Researcher: The site on this CopG family transcriptional regulator from the Terrabacteria group is largely helical, with oily side chains lying beside charged ones. How does a minibinder cover the former while accommodating the latter?

The target is: MNSKKRVFLTIYYALLTTHEQRRVNVDFPIWVIEALDKEAARIGVTRQSIIKVWIAERLEQHKPAA

The starting binder is: GPSLAEIRAELYRLMVRAVIGMGRVLYAESPGDAAARERAKREAYSYLDMIERILRAYPHEDFSTARQVVRGGRIVLSD

Predicted starting complex, target first:
């Protein structure tokens, strides 16, 4: 793993643990879980983290920056 | 002025956008599209600049994750 990707992953996980979190339960179709696992493996992160980032990305697409 | 909670929410929003941009630079969906990579890089730098302006306005606040994102993000995006 190159040094830039390692720095990125450090930031990535720091961001995901910065705020208060509440556990929720959701069900996904199997094909969704499999796709999430494939992407998580490609980057080298957990499925849970991919879910958090993609949801955050979708939510941010609808809000302009200040 | 904004409350500490409002500042933290704004920092979080900007950090998410910066991290998404960094990911696009590092893990391009279209590896041969240099123009898309450069757009992602410019956008990510602009979010880091916005974060840094907030950090400079509140130099005594901890904001350790945001400082880490700016420092590390400039490394990730550098040539």
């Amino acid at each position: 793993m190159n040094s830039k990707k390692r720095v990125f992953l450090t930031i990535y996980y720091a961001l995901l643990t910065t705020h208060e979190q509440r556990r929720v339960n959701v069900d996904f179709p199997i094909w969704v879980i499999e796709a999430l696992d494939k992407e998580a493996a490609r980057i080298g992160v957990t499925r849970q983290s991919i879910i958090k980032v993609w949801i955050a990305e979708r939510l941010e697409q609808h809000k302009p920056a200040a | 002025g904004p409350s500490l909670a409002e500042i933290r929410a704004e920092l979080y929003r900007l950090m998410v956008r910066a991290v998404i941009g960094m990911g696009r630079v590092l893990y391009a969906e279209s590896p041969g599209d240099a123009a898309a990579r450069e757009r992602a890089k410019r956008e990510a730098y602009s979010y880091l600049d916005m974060i840094e302006r907030i950090l400079r306005a509140y130099p005594h606040e901890d904001f350790s994750t945001a400082r880490q994102v700016v420092r590390g993000g400039r490394i990730v995006l550098s040539d």

Modeller: It begins with helices 1 and 3 against that surface. All structures and outcomes here are computed predictions, not measurements of affinity.

Researcher: The first trial combines Y27D, S30G and V76I. In helix 1, Y27 touches target K5, F8 and I43; loop residue S30 has no steady partner; V76 in helix 3 meets target V7 and F8.

Modeller: This is expected to be a stronger binder and becomes the template, the basis for further edits. I76 keeps valine's contacts and adds a backbone hydrogen bond to target K4. Its extra carbon may improve the fit, but the edits share the credit.

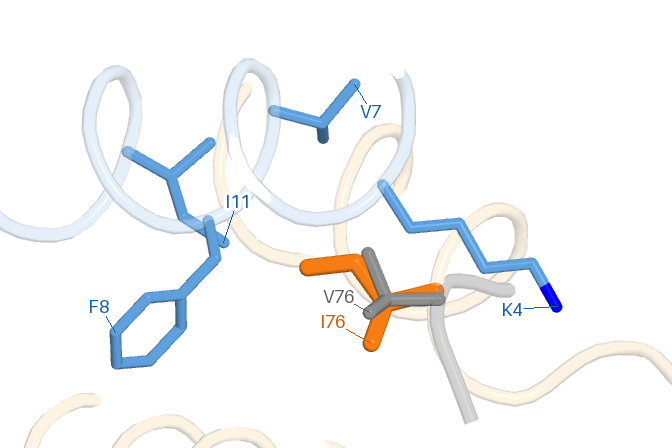
V76I beside target K4, V7, F8 and I11, with the old side chain gray, the new orange and target residues blue. These views use one predicted model apiece and draw its polar contacts as dashes; the discussion ignores those that don't recur across predictions.

Researcher: What about M15K, where the helix 1 methionine rests on target L15?

Modeller: A much weaker binder is expected. Lysine still reaches target L15, but binder Y12 loses target H19. A charge probably sits poorly against leucine.

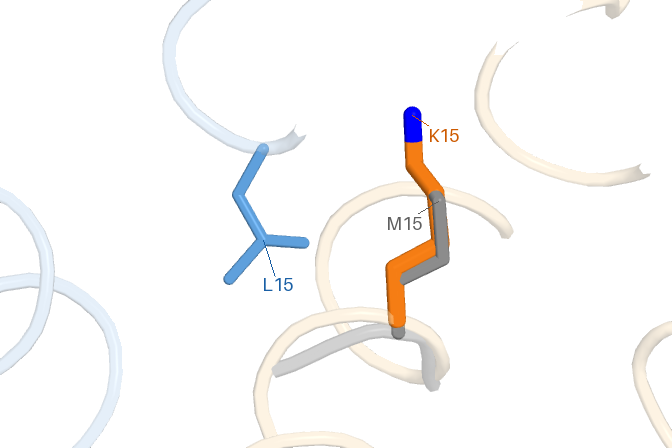
M15K beside target L15, with the old binder laid onto the new pose.

Researcher: And V69L, G72N and I75T in helix 3? V69 grazes target I11, G72 target V7 and I11, and I75 target K4 and V7.

Modeller: That variant is expected to be a weaker binder. L69 and N72 both settle against target I11, and N72 also against V7, while T75 only brushes target K4 and binder T65 loses target A14. These mixed changes give no clear explanation.

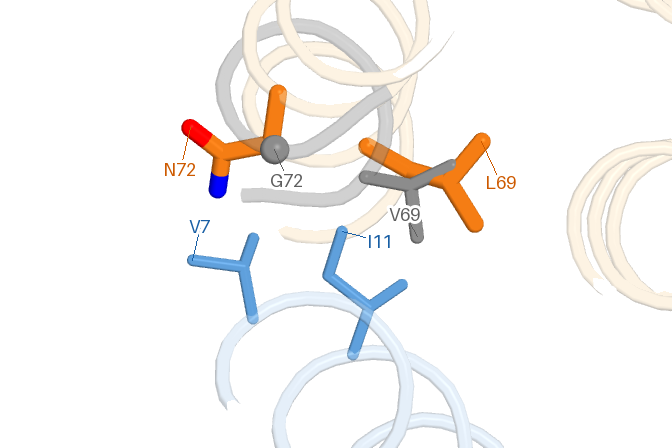
G72N and V69L with target V7 and I11.

Researcher: V16 in helix 1 only skims target L15 and E60. What does V16Y do?

Modeller: It gives what is expected to be a stronger binder, and the new template. Tyrosine lies against target Y12, L15 and L16, so its ring plausibly covers hydrophobic surface beyond valine's reach.

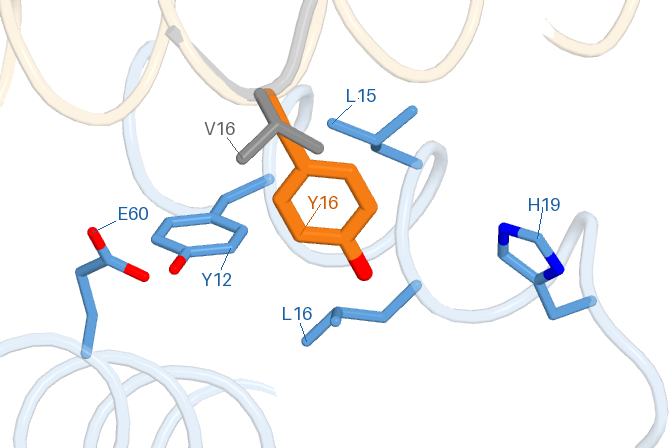
V16Y among target Y12, L15, L16, H19 and E60.

Researcher: How about E29A and T65G? Loop residue E29 has no steady contact, while T65 in helix 3 touches target T18.

Modeller: Predicted binding is about the same, so the template stays. Neither new residue holds a contact, but binder Y16 gains a hydrogen bond to target E60. The threonine's packing may be dispensable, or its loss offset.

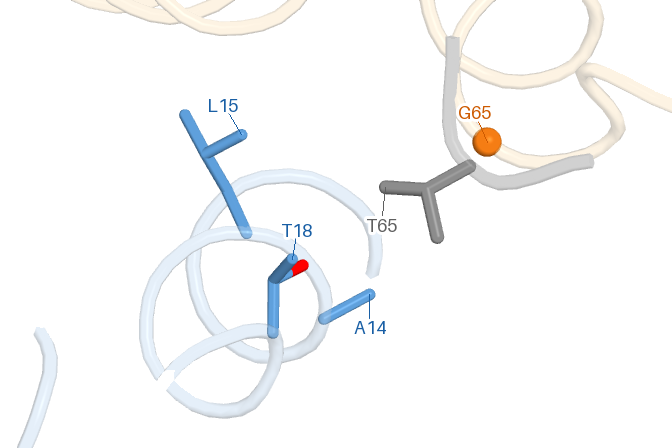
T65G near target A14, L15 and T18.

Researcher: Take Y16F, V19Q and I75Q. Y16 covers target Y12, L15 and L16; V19 in helix 1 meets target F8, I11 and Y12; I75 brushes target K4.

Modeller: The result is expected to be a much weaker binder, with no reliable placement on the target. Putting glutamine's polar amide among hydrophobic residues is a plausible cause, though losing the tyrosine hydroxyl could also matter.

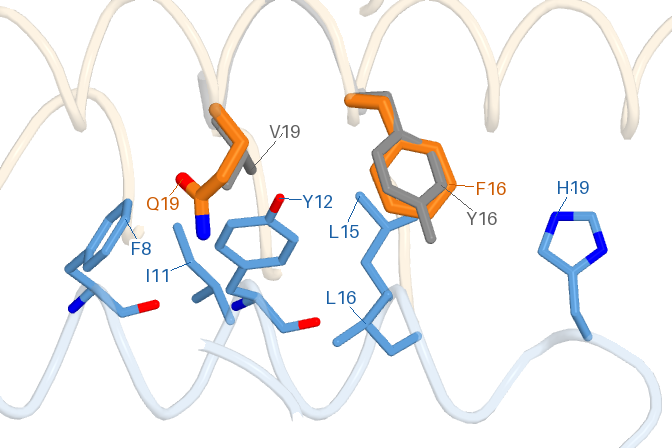
Y16F and V19Q laid onto the template's pose, near target F8, I11, Y12, L15 and L16.

Researcher: What if Y16H changes that same ring, alongside I20W, where the helix 1 isoleucine touches target E60?

Modeller: Neither a stronger nor a weaker binder is expected, and the template stands. H16 meets target L15 and E60, and W20 target E60 and Q61. Histidine may partly substitute for tyrosine, or tryptophan may compensate.

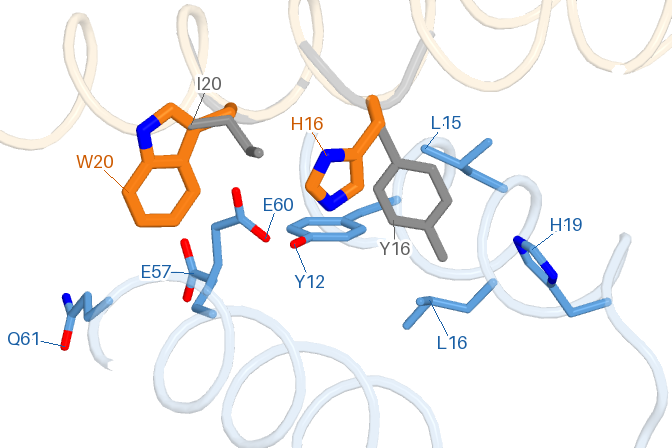
Y16H and I20W with target Y12, L15, L16, E60 and Q61.

Researcher: M15F puts an aromatic ring where methionine meets target L15. How does it fare?

Modeller: It is expected to be a far weaker binder, and no dependable complex emerges. Since lysine also fares badly, this position seems to need methionine's flexible shape as well as its hydrophobicity.

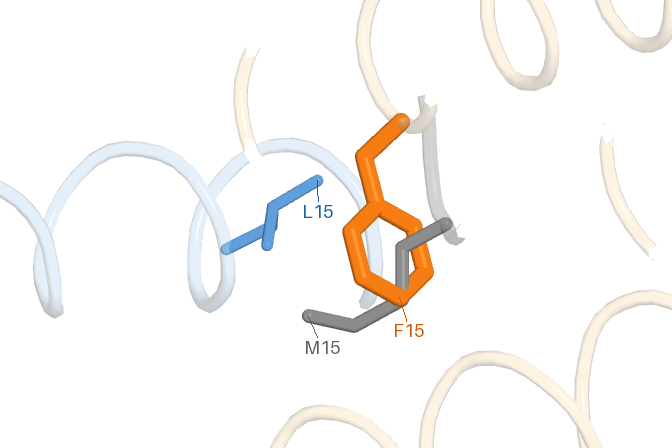
M15F beside target L15.

Researcher: And V19N with M22W in helix 1? Both original residues contact target F8 and I11, and V19 also reaches target Y12.

Modeller: The prediction is a much weaker binder whose position is uncertain. Asparagine may bury unsatisfied polar groups, and tryptophan may crowd the target helix; this trial cannot separate the two.

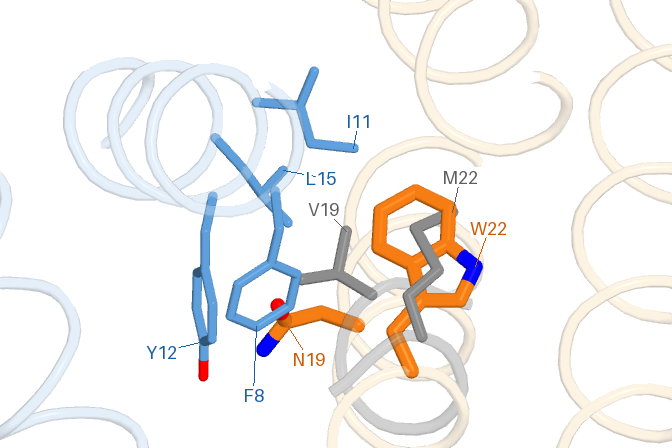
V19N and M22W laid onto the template's pose, with target F8, I11, Y12 and L15.

Researcher: Consider Y16N and G72P. Y16 lies on target Y12, L15 and L16, while G72 grazes target V7 and I11.

Modeller: This is expected to be a weaker binder. N16 only skims target Y12 and L15, and P72 remains marginal. Binder V19 loses target F8, and binder I76 its hydrogen bond to target K4. Lost ring coverage and proline's strain on a helix could both contribute.

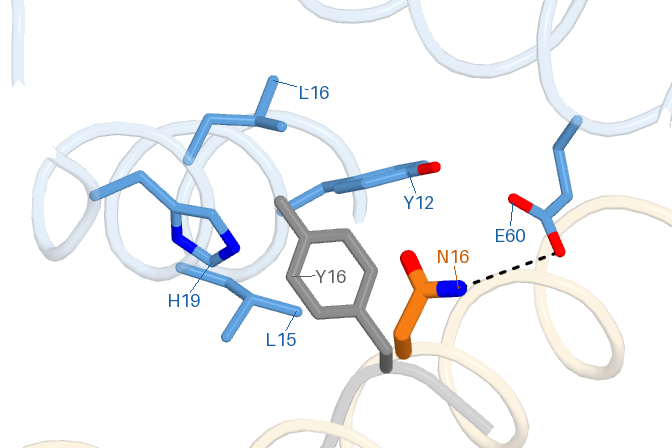
Y16N among target Y12, L15, L16, H19 and E60.

Researcher: What of Y12R, M15I and L26T along helix 1? Binder Y12 touches target L15 and H19, M15 shares that leucine, and L26 meets target K4 and F8.

Modeller: A far weaker binder is expected, without a trustworthy docking arrangement. Arginine and threonine add polarity at packing positions, while isoleucine branches near the backbone. Any of these might spoil the fit.

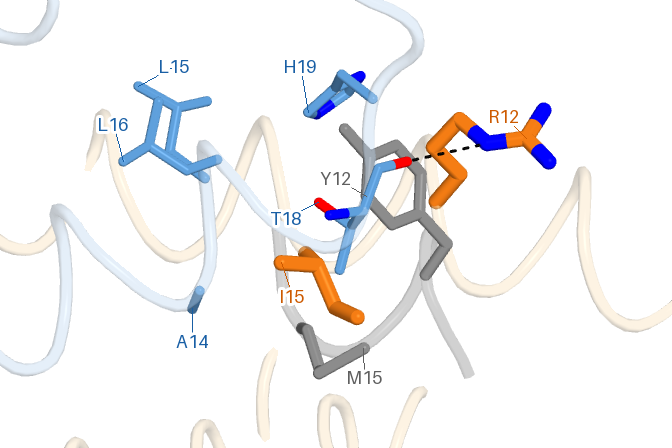
Y12R and M15I near target A14, L15, L16, T18 and H19.

Researcher: In helix 3, Q68 rests on target I11 and G73 just brushes it. What follows from Q68T and G73M?

Modeller: The pair is expected to make a much weaker binder. The binder shifts, T68 holds no contact, and M73 hardly reaches target I11. Binder M22 loses target I11, and binder T65 loses target T18. Methionine may need room that glycine does not, though shortening residue 68 could contribute.

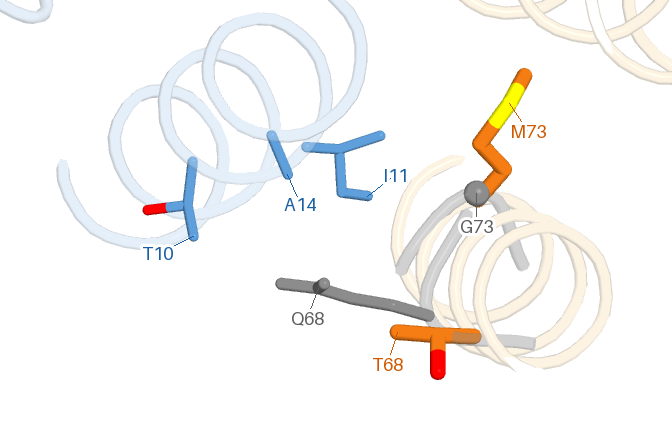
Q68T and G73M with target T10, I11 and A14.

Researcher: And L26Q, E29F and V69L? L26 sits against target K4 and F8, E29 lacks a steady partner, and V69 grazes target I11.

Modeller: This variant is expected to be a far weaker binder and cannot be placed with confidence. A polar amide against target F8 is one suspect, but V69L also appears in an earlier setback.

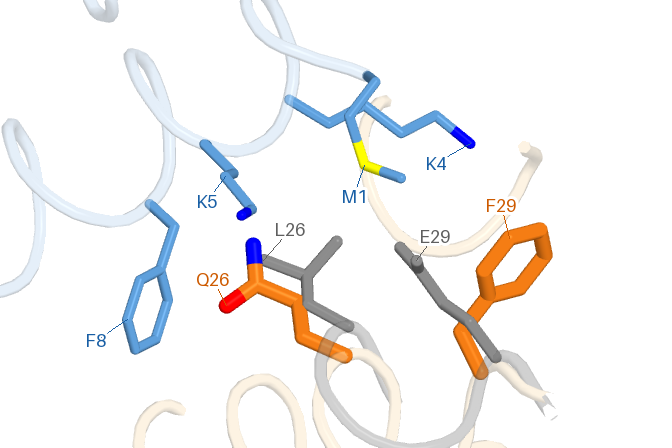
L26Q and E29F laid onto the template's pose, near target M1, K4, K5 and F8.

Researcher: I20 touches target E60, and Q68 target I11. What happens with I20A and Q68R?

Modeller: A stronger binder is expected, and both edits enter the template. A20 has no steady contact, and R68 lightly touches target T10, I11 and A14. Binder Y12 gains a hydrogen bond to target T18, while binder V19 loses target F8. The edited residues' own contacts do not explain the gain; a subtle reseating might.

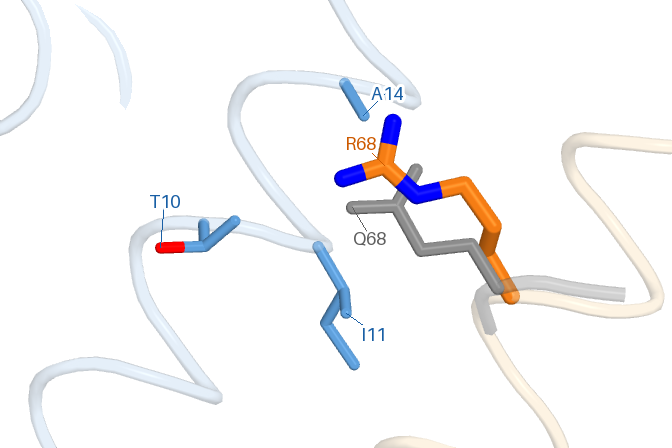
Q68R beside target T10, I11 and A14.

Researcher: How about G23K, L26A and I76V? G23 in helix 1 skims target F8 and E57, and L26 meets target K4 and F8. I76 touches target V7 and F8 and hydrogen-bonds to target K4.

Modeller: That is expected to be a weaker binder. K23 reaches target E57 and binder V19 regains target F8, but A26 loses leucine's contacts, and V76 keeps its packing without the backbone bond. Trimming the two hydrophobic side chains probably outweighs the gains.

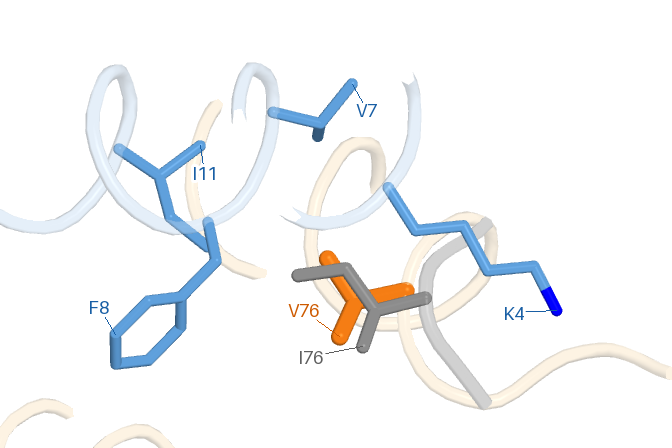
I76V with target K4, V7, F8 and I11.

Researcher: L26S changes that same leucine on target K4 and F8, and D79E a loop residue that brushes target K4. What is predicted?

Modeller: A much weaker binder is expected, with no convincing bound arrangement. D79E preserves charge, so small, polar serine is the likelier cause. Every replacement of binder L26 accompanies a setback, although none is tested alone.

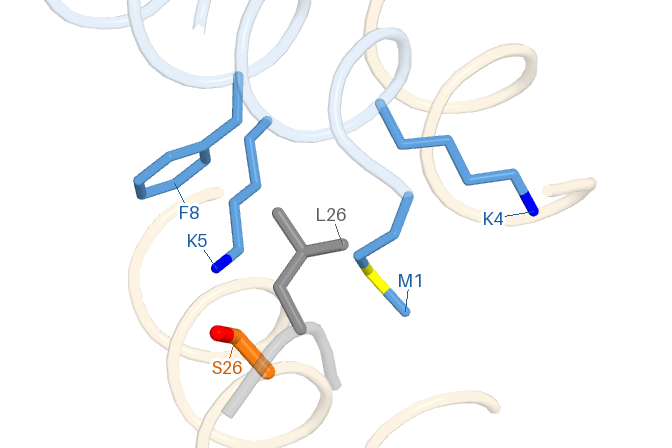
L26S laid onto the template's pose, near target M1, K4, K5 and F8.

Researcher: Take G72A, I76R and S78L. G72 grazes target V7 and I11, and I76 lies on target V7 and F8. Both I76 and loop residue S78 make backbone hydrogen bonds to target K4.

Modeller: This is expected to be a far weaker binder, its placement unresolved. Arginine would bring positive charge to a hydrophobic patch beside a lysine, a likely penalty, though the other edits may add to it.

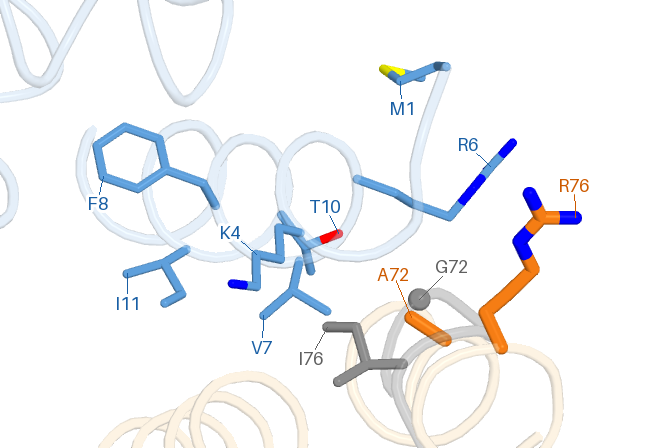
I76R and G72A among target K4, V7, F8 and I11.

Researcher: Y16 now covers target Y12, L15 and L16 and hydrogen-bonds to target H19. What does Y16V do?

Modeller: The reversal is expected to give a much weaker binder. Valine merely skims target L15 and E60, binder Y12 loses target T18, and binder T65 loses target L15. This suggests that tyrosine also steadies neighbouring contacts.

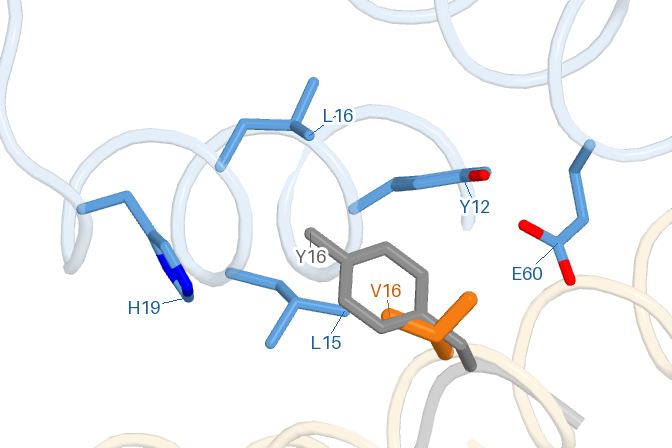
Y16V among target Y12, L15, L16, H19 and E60.

Researcher: Which design comes out best?

Modeller: The template carrying V16Y, I20A, Y27D, S30G, Q68R and V76I. It is expected to be a far stronger binder than the start, and its interface is predicted with confidence.

Its sequence is: GPSLAEIRAELYRLMYRAVAGMGRVLDAEGPGDAAARERAKREAYSYLDMIERILRAYPHEDFSTARRVVRGGRIILSD

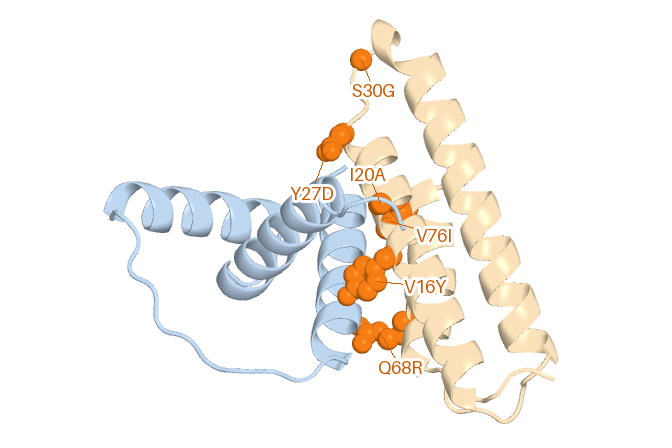
The final complex, with the target pale blue, the binder pale orange and side chains that differ from the start as orange spheres.

Researcher: So what does this target want from a binder?

Modeller: The predictions favor closely fitting hydrophobic cover along the target helix from V7 to L16, with hydrogen bonds at either end. Single edits give the clearest evidence: tyrosine at binder position 16 to span target Y12, L15 and L16, and methionine at 15, rather than lysine or phenylalanine, against target L15.

Combined edits more tentatively favor nonpolar binder V19, M22, L26 and I76 around target V7, F8, I11 and Y12. At the ends, binder Y12 hydrogen-bonds to target T18, and binder I76 and S78 make backbone bonds to target K4. Binder A20 and R68 are supported only as a pair. The predictions argue against charged or small polar residues at the nonpolar positions, against valine or asparagine at 16, and, less certainly, against replacing binder G72 and G73 where helix 3 passes target I11.